The target is 3-dehydroquinate dehydratase from Notoacmeibacter.

Target sequence: MKLAVVSSPVPGQVNAVLSNVALYLEQRSWRLAGLVQSDVDRPDRRHADMHVRVLPNGETFRISQDLGSNSRGCRLDTASLEAAVGIVTEAMSGDIDLLIVNKFGKQEAQGGGFHALIGEAVLRGIPVLTAVNNLNRAAFDDFSGGLAHELPAVEEDILGWLSKSRVGRAA

Starting nanobody (VHH), numbered sequentially along the chain: EVQLVESGGGLVQAGGSLRLFCAASGFTFSNNYDAWLRQAPGKRREWVALIKPSGSTEYADSVKDRFTISRDNAKNTVSLQMNSLKPEDTAIYFCARYSKRYGLLWGQGTQVTVSS

Predicted starting complex, target first:
């Protein structure tokens, strides 16, 4: 099964590594679909400057990190998530080399968000990279049947797995 | 404990036909993505056909117009009609399913051998 989950105990490291992998592969003409966090290579730690980038079209959505009134933590609001899903759904009708979903989050754990797109990509033999936190790990393991490939947040390990997933050769 | 089980594999001469079946046990949901994939010796597993919850179908270019995926929700089965078979169609064929409730499910595979 061409599904990998990336984890790290270091806050923010998974988002940074997935974003860097996406940039590296785009420069090598890989056809990417999905969602990565943008601006992860900037030293800006202010919550208002954090965004996600939708692949392949590059549209960005602000991550809700404003903890003013009733908001808590970083999340993509439901309307922006559904808009991103729509863009990626359309892209999946074309030739795609990799689906990157930066987070198997609360919406995916409930069967929404990118849940169906991840399932479809796996069934089409399209490699999928995602990440999951401890809160949603049980739902991810139920979804994947425990058969997802575990990867560290290390660019070389992720690229090595992707090379094996794409390149055909004799056993 | 939900399982997918393929059947209908075997030996067939080039130009012949086979029909594969995939039976799902343990559930009867009608909102599934169902697919057939195959793996030839020494090659990577490749996608063959997909049927979406809507009933829309998609095929790999190598099998388009020769293979037909279909689904019978009442019997909880998915089938692959394979016509005009070629030696290069020789592979282990796997069915797979995605559903919102059960996630991803894989069958064990069935061998198809096409002799020249």
């Amino acid at each position: 099964m061409k599904l990998a989950v990336v984890s790290s105990p270091v806050p923010g490291q998974v988002n940074a590594v997935l974003s860097n992998v996406a940039l590296y592969l785009e420069q090598r003409s890989w056809r990417l679909a999905g969602l990565v966090q943008s601006d992860v290579d900037r030293p800006d730690r202010r919550h208002a400057d954090m965004h996600v980038r939708v692949l392949p079209n590059g549209e960005t959505f602000r991550i809700s990190q404003d903890l003013g009134s009733n908001s808590r933590g970083c999340r993509l609001d439901t309307a922006s998530l559904e808009a991103a899903v729509g863009i990626v759904t359309e892209a999946m009708s074309g030739d795609i080399d990799l689906l990157i979903v930066n987070k198997f989050g609360k919406q995916e754990a409930q069967g929404g968000g990118f849940h169906a797109l991840i399932g479809e990509a796996v069934l089409r033999g399209i490699p999928v990279l995602t990440a999951v936190n401890n809160l949603n790990r049980a739902a991810f393991d139920d979804f994947s049947g425990g058969l997802a490939h575990e990867l560290p947040a290390v660019e070389e390990d992720i690229l090595g797995w992707l090379s094996k997933s794409r390149v055909g050769r004799a056993a | 404990e939900v399982q997918l089980v393929e059947s209908g594999g075997g030996l067939v001469q080039a130009g012949g036909s086979l029909r594969l079946f995939c039976a799902a046990s343990g559930f009867t949901f009608s909102n599934n993505y169902d697919a057939w994939l195959r793996q030839a010796p020494g090659k990577r597993r490749e996608w063959v056909a997909l049927i979406k919850p809507s009933g829309s179908t998609e095929y790999a270019d190598s099998v388009k117009d020769r293979f037909t995926i279909s689904r019978d929700n009442a019997k909880n089965t998915v089938s692959l009609q394979m016509n005009s078979l070629k030696p290069e169609d020789t592979a282990i064929y796997f069915c797979a399913r995605y559903s919102k409730r059960y996630g991803l499910l894989w069958g064990q595979g069935t061998q198809v051998t096409v002799s020249s």

All structures and binding effects here are computed rather than measured, so they may be mistaken.

The first design makes two mutations in the nanobody, K52R in CDR2 and R101E in CDR3, and together they are predicted to strengthen binding. K52 only grazes the target's E120, whereas R52 forms a salt bridge with it. Arginine's longer reach and broad guanidinium group suit a carboxylate partner, though they also put positive charge near the target's R124. Position 101 has no stable contact as either residue. The salt bridge is the likelier explanation, but neither mutation is tested alone, so the credit stays with the pair. Both go into the working design.

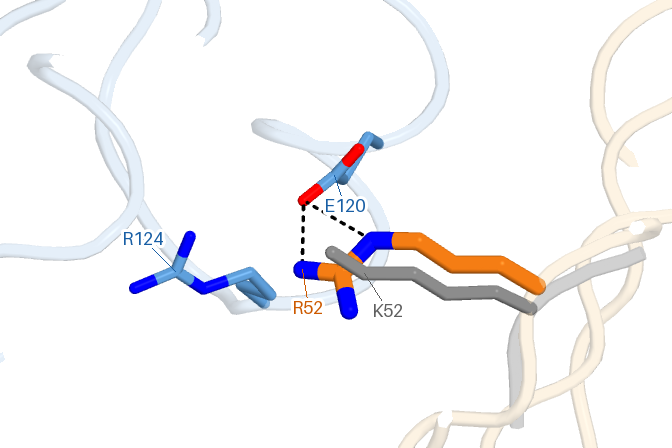
K52R beside the target's E120 and R124, with the old side chain in gray, the new one in orange and target residues in blue. Only one of the repeated predictions is pictured each time, with dashes for its possible hydrogen bonds; the text counts only contacts that most of the models share.

S99I, in CDR3, is expected to hurt. The serine just brushes the target's H115, and the isoleucine finds no lasting partner. Elsewhere the binder's Y98 loses its packing against target L123, while framework W106 picks up V122. A bulky, β-branched residue may disturb the loop enough to move its neighbor Y98. The working design keeps S99.

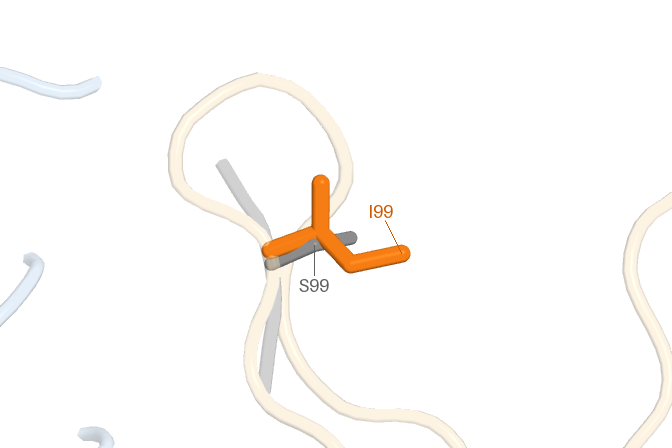
S99I, with no target residue near enough to be drawn.

With E58H in CDR2, the predicted effect is about neutral. E58 is in a mixed position: it forms a salt bridge with the target's R124 but also sits near the like-charged E120. Histidine gives up both the attraction and the repulsion and rests against target S93. The binder's R52 gains hydrogen bonds to S93 and the backbone of T89, and W106 meets L123, but the binder's L104 loses its backbone hydrogen bond with F143. The gains and losses appear to cancel, and the mutation is not kept.

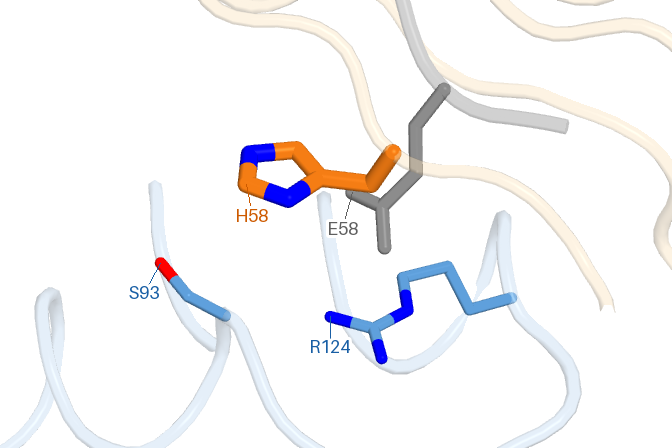
E58H with the target's S93 and R124.

The next design combines Y98L and K100N in CDR3, and it is expected to be a much weaker binder. Y98 lies across the target's H115, A116, G119, L123 and F143, hydrogen bonding to H115 and the backbone of A116, while K100 rests on G111. The double mutant has no reliable modelled pose, so there are no new contacts to read. Leucine lacks both the flat ring and the hydroxyl of tyrosine, which makes Y98L the natural suspect, but K100N could contribute too. Both are dropped.

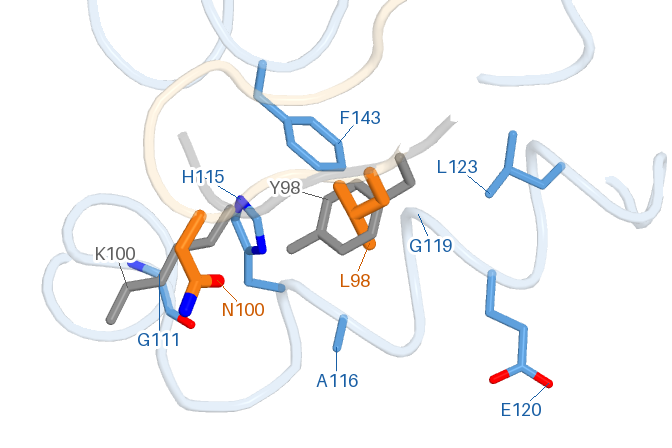
Y98L and K100N with the target's G111, H115, A116, G119, E120, L123 and F143.

For R97V, at the base of CDR3, the predicted effect is negative. Arginine and valine each make only glancing contact with the target's L123, so the contacts don't explain the result. The arginine may help shape the loop, but that is a guess. R97 stays.

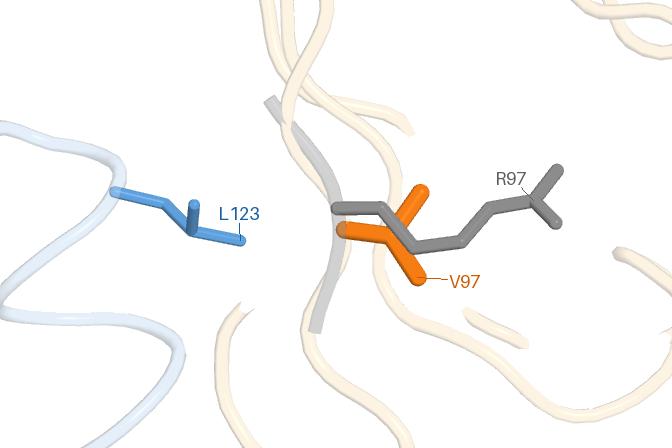
R97V next to the target's L123.

L104S, further along CDR3, is predicted to weaken binding sharply. In the working design, L104 sits on a nonpolar patch formed by the target's G119, V122, L123 and F143, and its backbone hydrogen bonds to that of F143. With serine, the complex cannot be placed with any confidence. A side chain this small and polar probably leaves the patch poorly covered at this stage, so the leucine is retained.

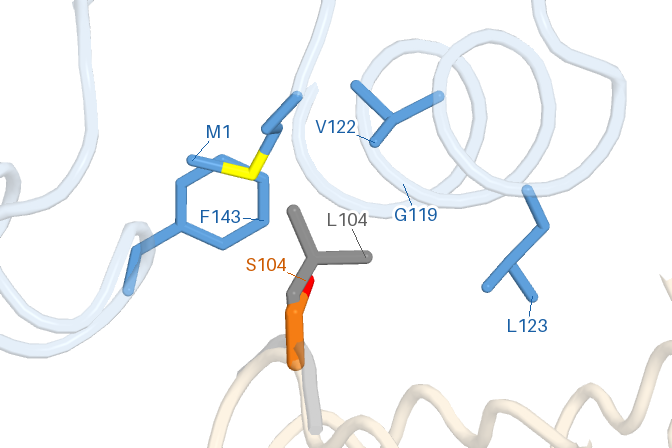
L104S, laid onto the earlier design's pose, with the target's M1, G119, V122, L123 and F143.

Back in CDR2, E58L is expected to help. Like histidine, leucine removes both the salt bridge with target R124 and the repulsion from E120, and the binder's R52 again gains hydrogen bonds to S93 and the T89 backbone. The difference is that leucine packs against R124 as well as S93. An arginine has a hydrocarbon stem, and covering it may be worth more here than pairing with its charge.

There are costs: the binder's Y98 and L104 lose their hydrogen bonds to the backbones of A116 and F143, respectively, and its D61 comes near the target's like-charged D95. Even so, E58L joins the working design.

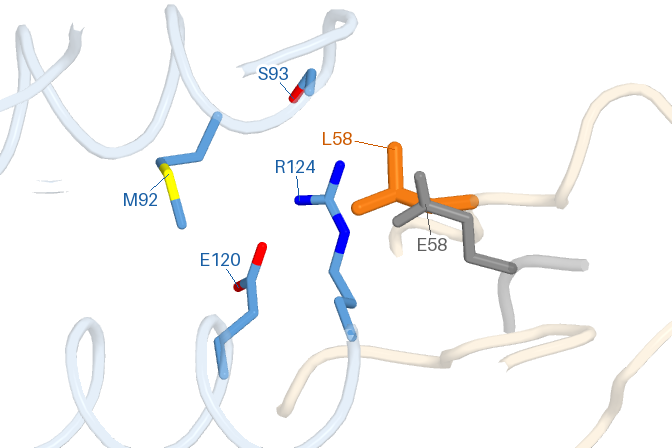
E58L with the target's M92, S93, E120 and R124.

Y33N, in CDR1, is predicted to strengthen binding. The tyrosine leans on the target's A116 and E120. Asparagine keeps the E120 contact and hydrogen bonds to the backbone of A116, something a short amide is well suited to do.

The binder's Y98 also shifts, leaving H115 and A116 to pack against V122 and hydrogen bond to the F143 backbone, and K100 gains contact with target Q110. The benefit may come from the new bond at position 33, from the way CDR3 settles once the large ring is gone, or from both. Y33N is carried forward.

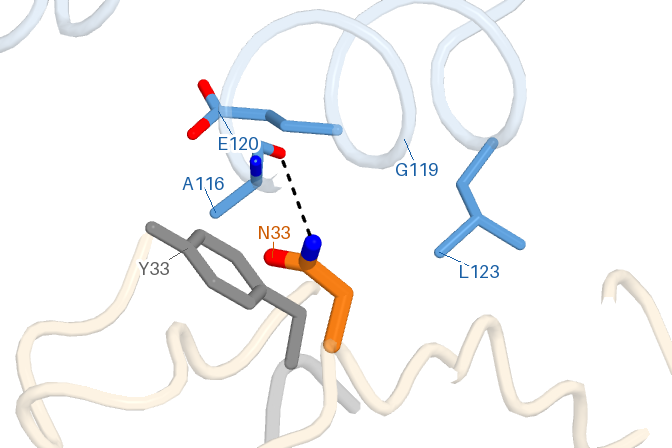
Y33N with the target's A116, G119, E120 and L123.

Y98H is predicted to leave binding about the same. By now Y98 covers the target's M1, G119, V122, L123 and F143 and bonds to the F143 backbone. Histidine holds on to G119, L123 and F143 but loses the rest, and the binder's L104 slips off M1. This suggests that the central packing matters more than the outer contacts, and that a smaller ring can supply it. With no clear gain, the tyrosine remains.

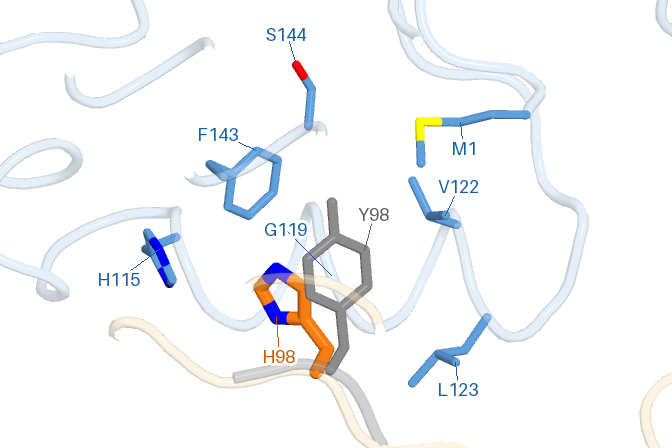
Y98H with the target's M1, H115, G119, V122, L123, F143 and S144.

Making Y98R and L104T together is expected to give a weaker binder. R98 retains the packing on target G119, L123 and F143 and the bond to the F143 backbone, but loses M1 and V122. L104, which in the current working design packs only against M1, becomes a threonine that skims V122 and L123. The binder's framework R44 gains a hydrogen bond to the backbone of target G168.

Putting a charge on a nonpolar patch could be the problem, as could shrinking residue 104. This design cannot separate the two, and neither mutation is kept.

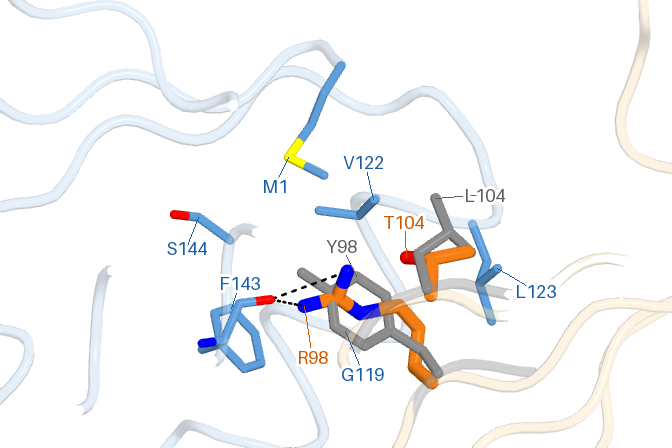
Y98R and L104T with the target's M1, G119, V122, L123, F143 and S144.

For the pair L58K and L104I, the predicted effect is roughly neutral. K58 still packs against the target's R124 and forms a salt bridge with D95, but it loses S93 and brings its positive charge near that of R124. I104 extends from M1 onto G119, V122 and F143 and restores the backbone hydrogen bond with F143.

Among the other binder residues, Y98 returns to H115 and R44 bonds to the K164 backbone, while N33 loses A116 and E120 and R52 loses T89. It looks like an even trade, although one mutation could be masking the other. The working design is unchanged.

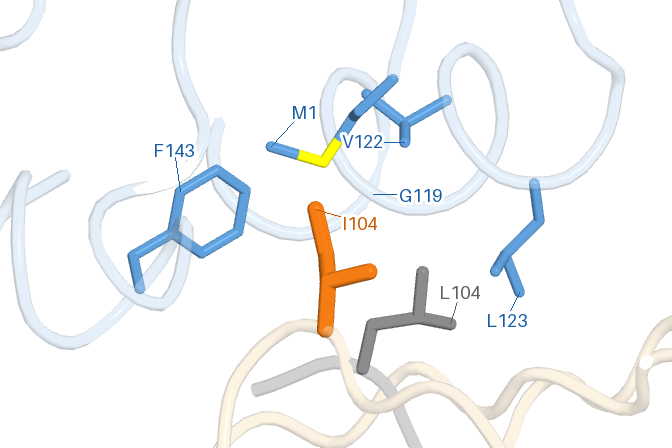
L104I with the target's M1, G119, V122, L123 and F143.

L104E is expected to make little difference. Leucine packs against the target's M1, and glutamate does the same while also reaching L123, presumably through its methylene groups. Tolerating a charge may seem odd after L104S, but the setting has changed: the leucine then sat on the nonpolar patch and now lies at its edge. Glutamate also offers more length for packing than serine does. The mutation is not adopted.

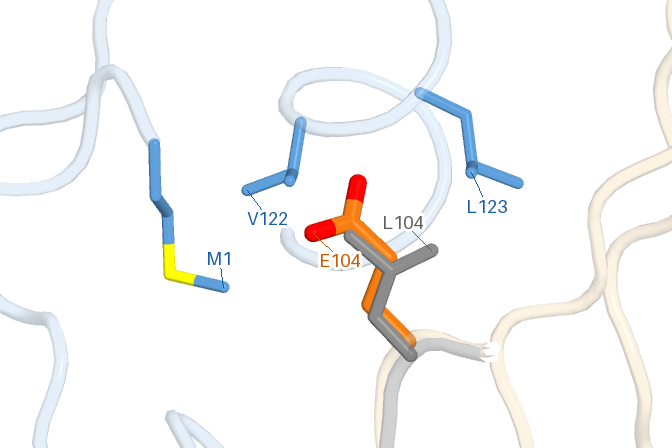
L104E with the target's M1, V122 and L123.

With L58N, the predicted effect is strongly negative. Asparagine hydrogen bonds to the backbone of target S93 but gives up leucine's packing on S93 and R124. The binder's N33 loses A116 and E120, R52 loses T89, and Y98 moves back toward H115 and A116.

Similar shifts accompanied L58K and L104I with little net effect, so they may not be the whole story. Lysine kept the packing on R124, and glutamate and histidine at least offered a salt bridge or packing on S93. The short, polar asparagine does none of these things, and its hydrogen bond seems a poor substitute. L58 stays.

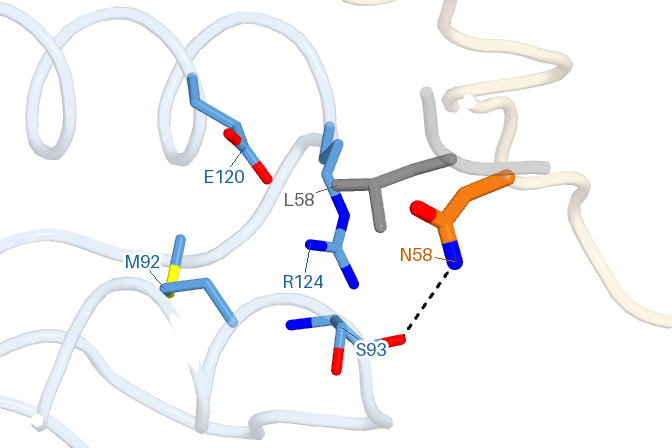
L58N with the target's M92, S93, E120 and R124.

L50T, also in CDR2, is predicted to weaken binding. L50 fits against the target's E120, L123 and R124, whereas threonine scarcely reaches R124 and misses the others. The binder's K100 loses Q110 as well. Threonine is probably too short and polar to fill the space against this helix, so the leucine is kept.

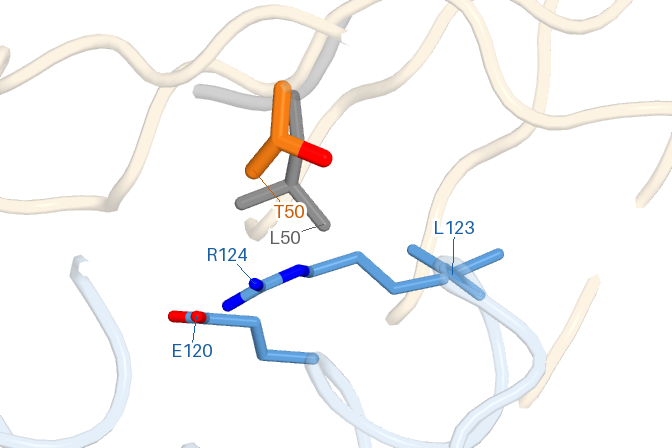
L50T with the target's E120, L123 and R124.

R52L is expected to hurt badly. R52 ties together neighboring stretches of target helix, with hydrogen bonds to S93 and the T89 backbone and a salt bridge to E120. A leucine side chain can make none of these, and no dependable pose emerges. Those polar contacts apparently outweigh any repulsion from the target's R124, and the arginine is retained.

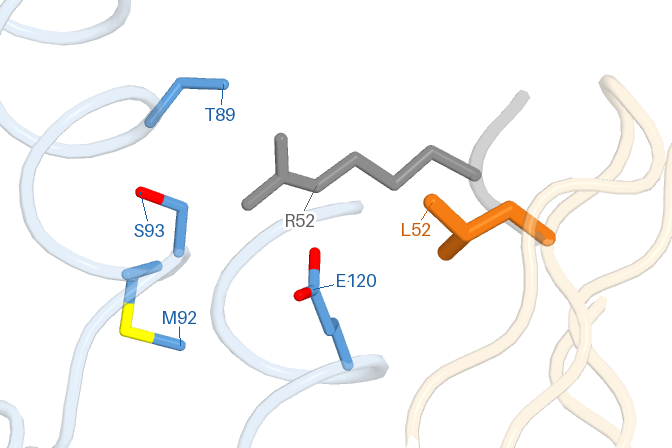
R52L with the target's T89, M92, S93 and E120.

Reversing the charge with R52E is predicted to give a much weaker binder. Glutamate might have paired with the target's R124, but it makes no stable contact at all, and the pose shifts. The binder's N33 loses its bond to A116, L50 leaves E120, and L58 leaves S93. New packing by Y98 on A116, L104 on F143 and W106 on M1 does not compensate. Since uncharged leucine also fares poorly, the loss of arginine's interactions is the likely common cause, perhaps compounded here by repulsion from E120. R52 stays.

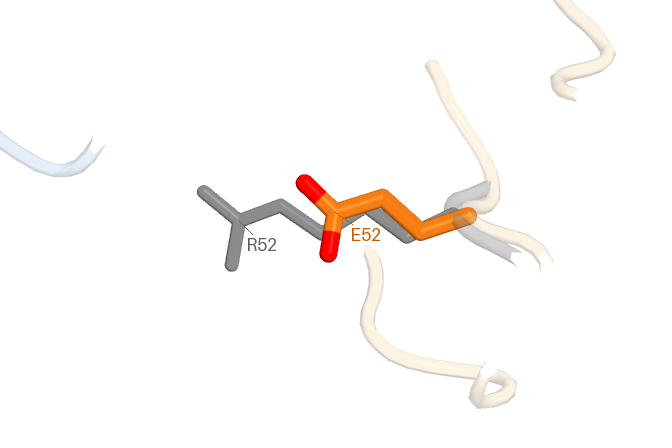
R52E, with the old binder laid onto the new pose and no target residue near enough to be drawn.

The best design overall carries Y33N, K52R, E58L and R101E. It has a confidently modelled interface and is predicted to bind much more strongly than the starting nanobody.

Final sequence: EVQLVESGGGLVQAGGSLRLFCAASGFTFSNNNDAWLRQAPGKRREWVALIRPSGSTLYADSVKDRFTISRDNAKNTVSLQMNSLKPEDTAIYFCARYSKEYGLLWGQGTQVTVSS

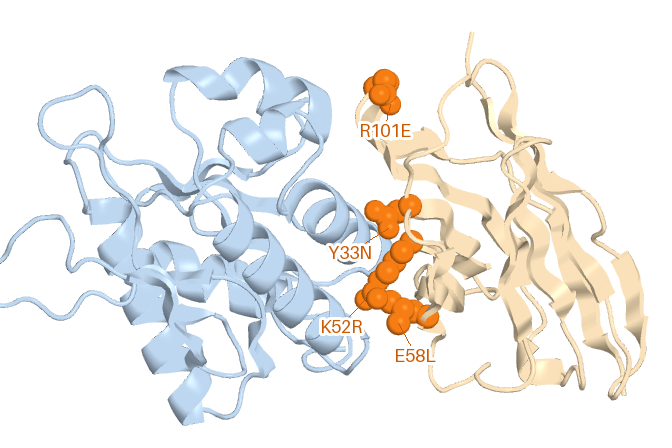
The whole final complex, with the target in pale blue, the binder in pale orange and the side chains that differ from the start as orange spheres.

For this target, the predictions favor a binder that covers the helix from A116 to R124 with both polar anchors and nonpolar packing. On the polar side, they favor arginine at binder position 52 to engage the target's E120, S93 and T89, and asparagine at 33 to reach the A116 backbone. On the nonpolar side, they favor leucines at 50 and 58, with L50 against E120, L123 and R124, and L58 against S93 and R124. The binder's A35 and W47 also pack on this helix, though neither was varied.

In CDR3, they favor a ring at 98, tyrosine or histidine, over the target's G119, L123 and F143. Position 104 is more permissive in the final pose, provided the side chain seems large enough to pack near M1. The changes they disfavor are leucine or glutamate at 52, short polar residues at 50, 58 or 104, and the β-branched replacements tried for R97 and S99, even though those two residues hardly meet the target.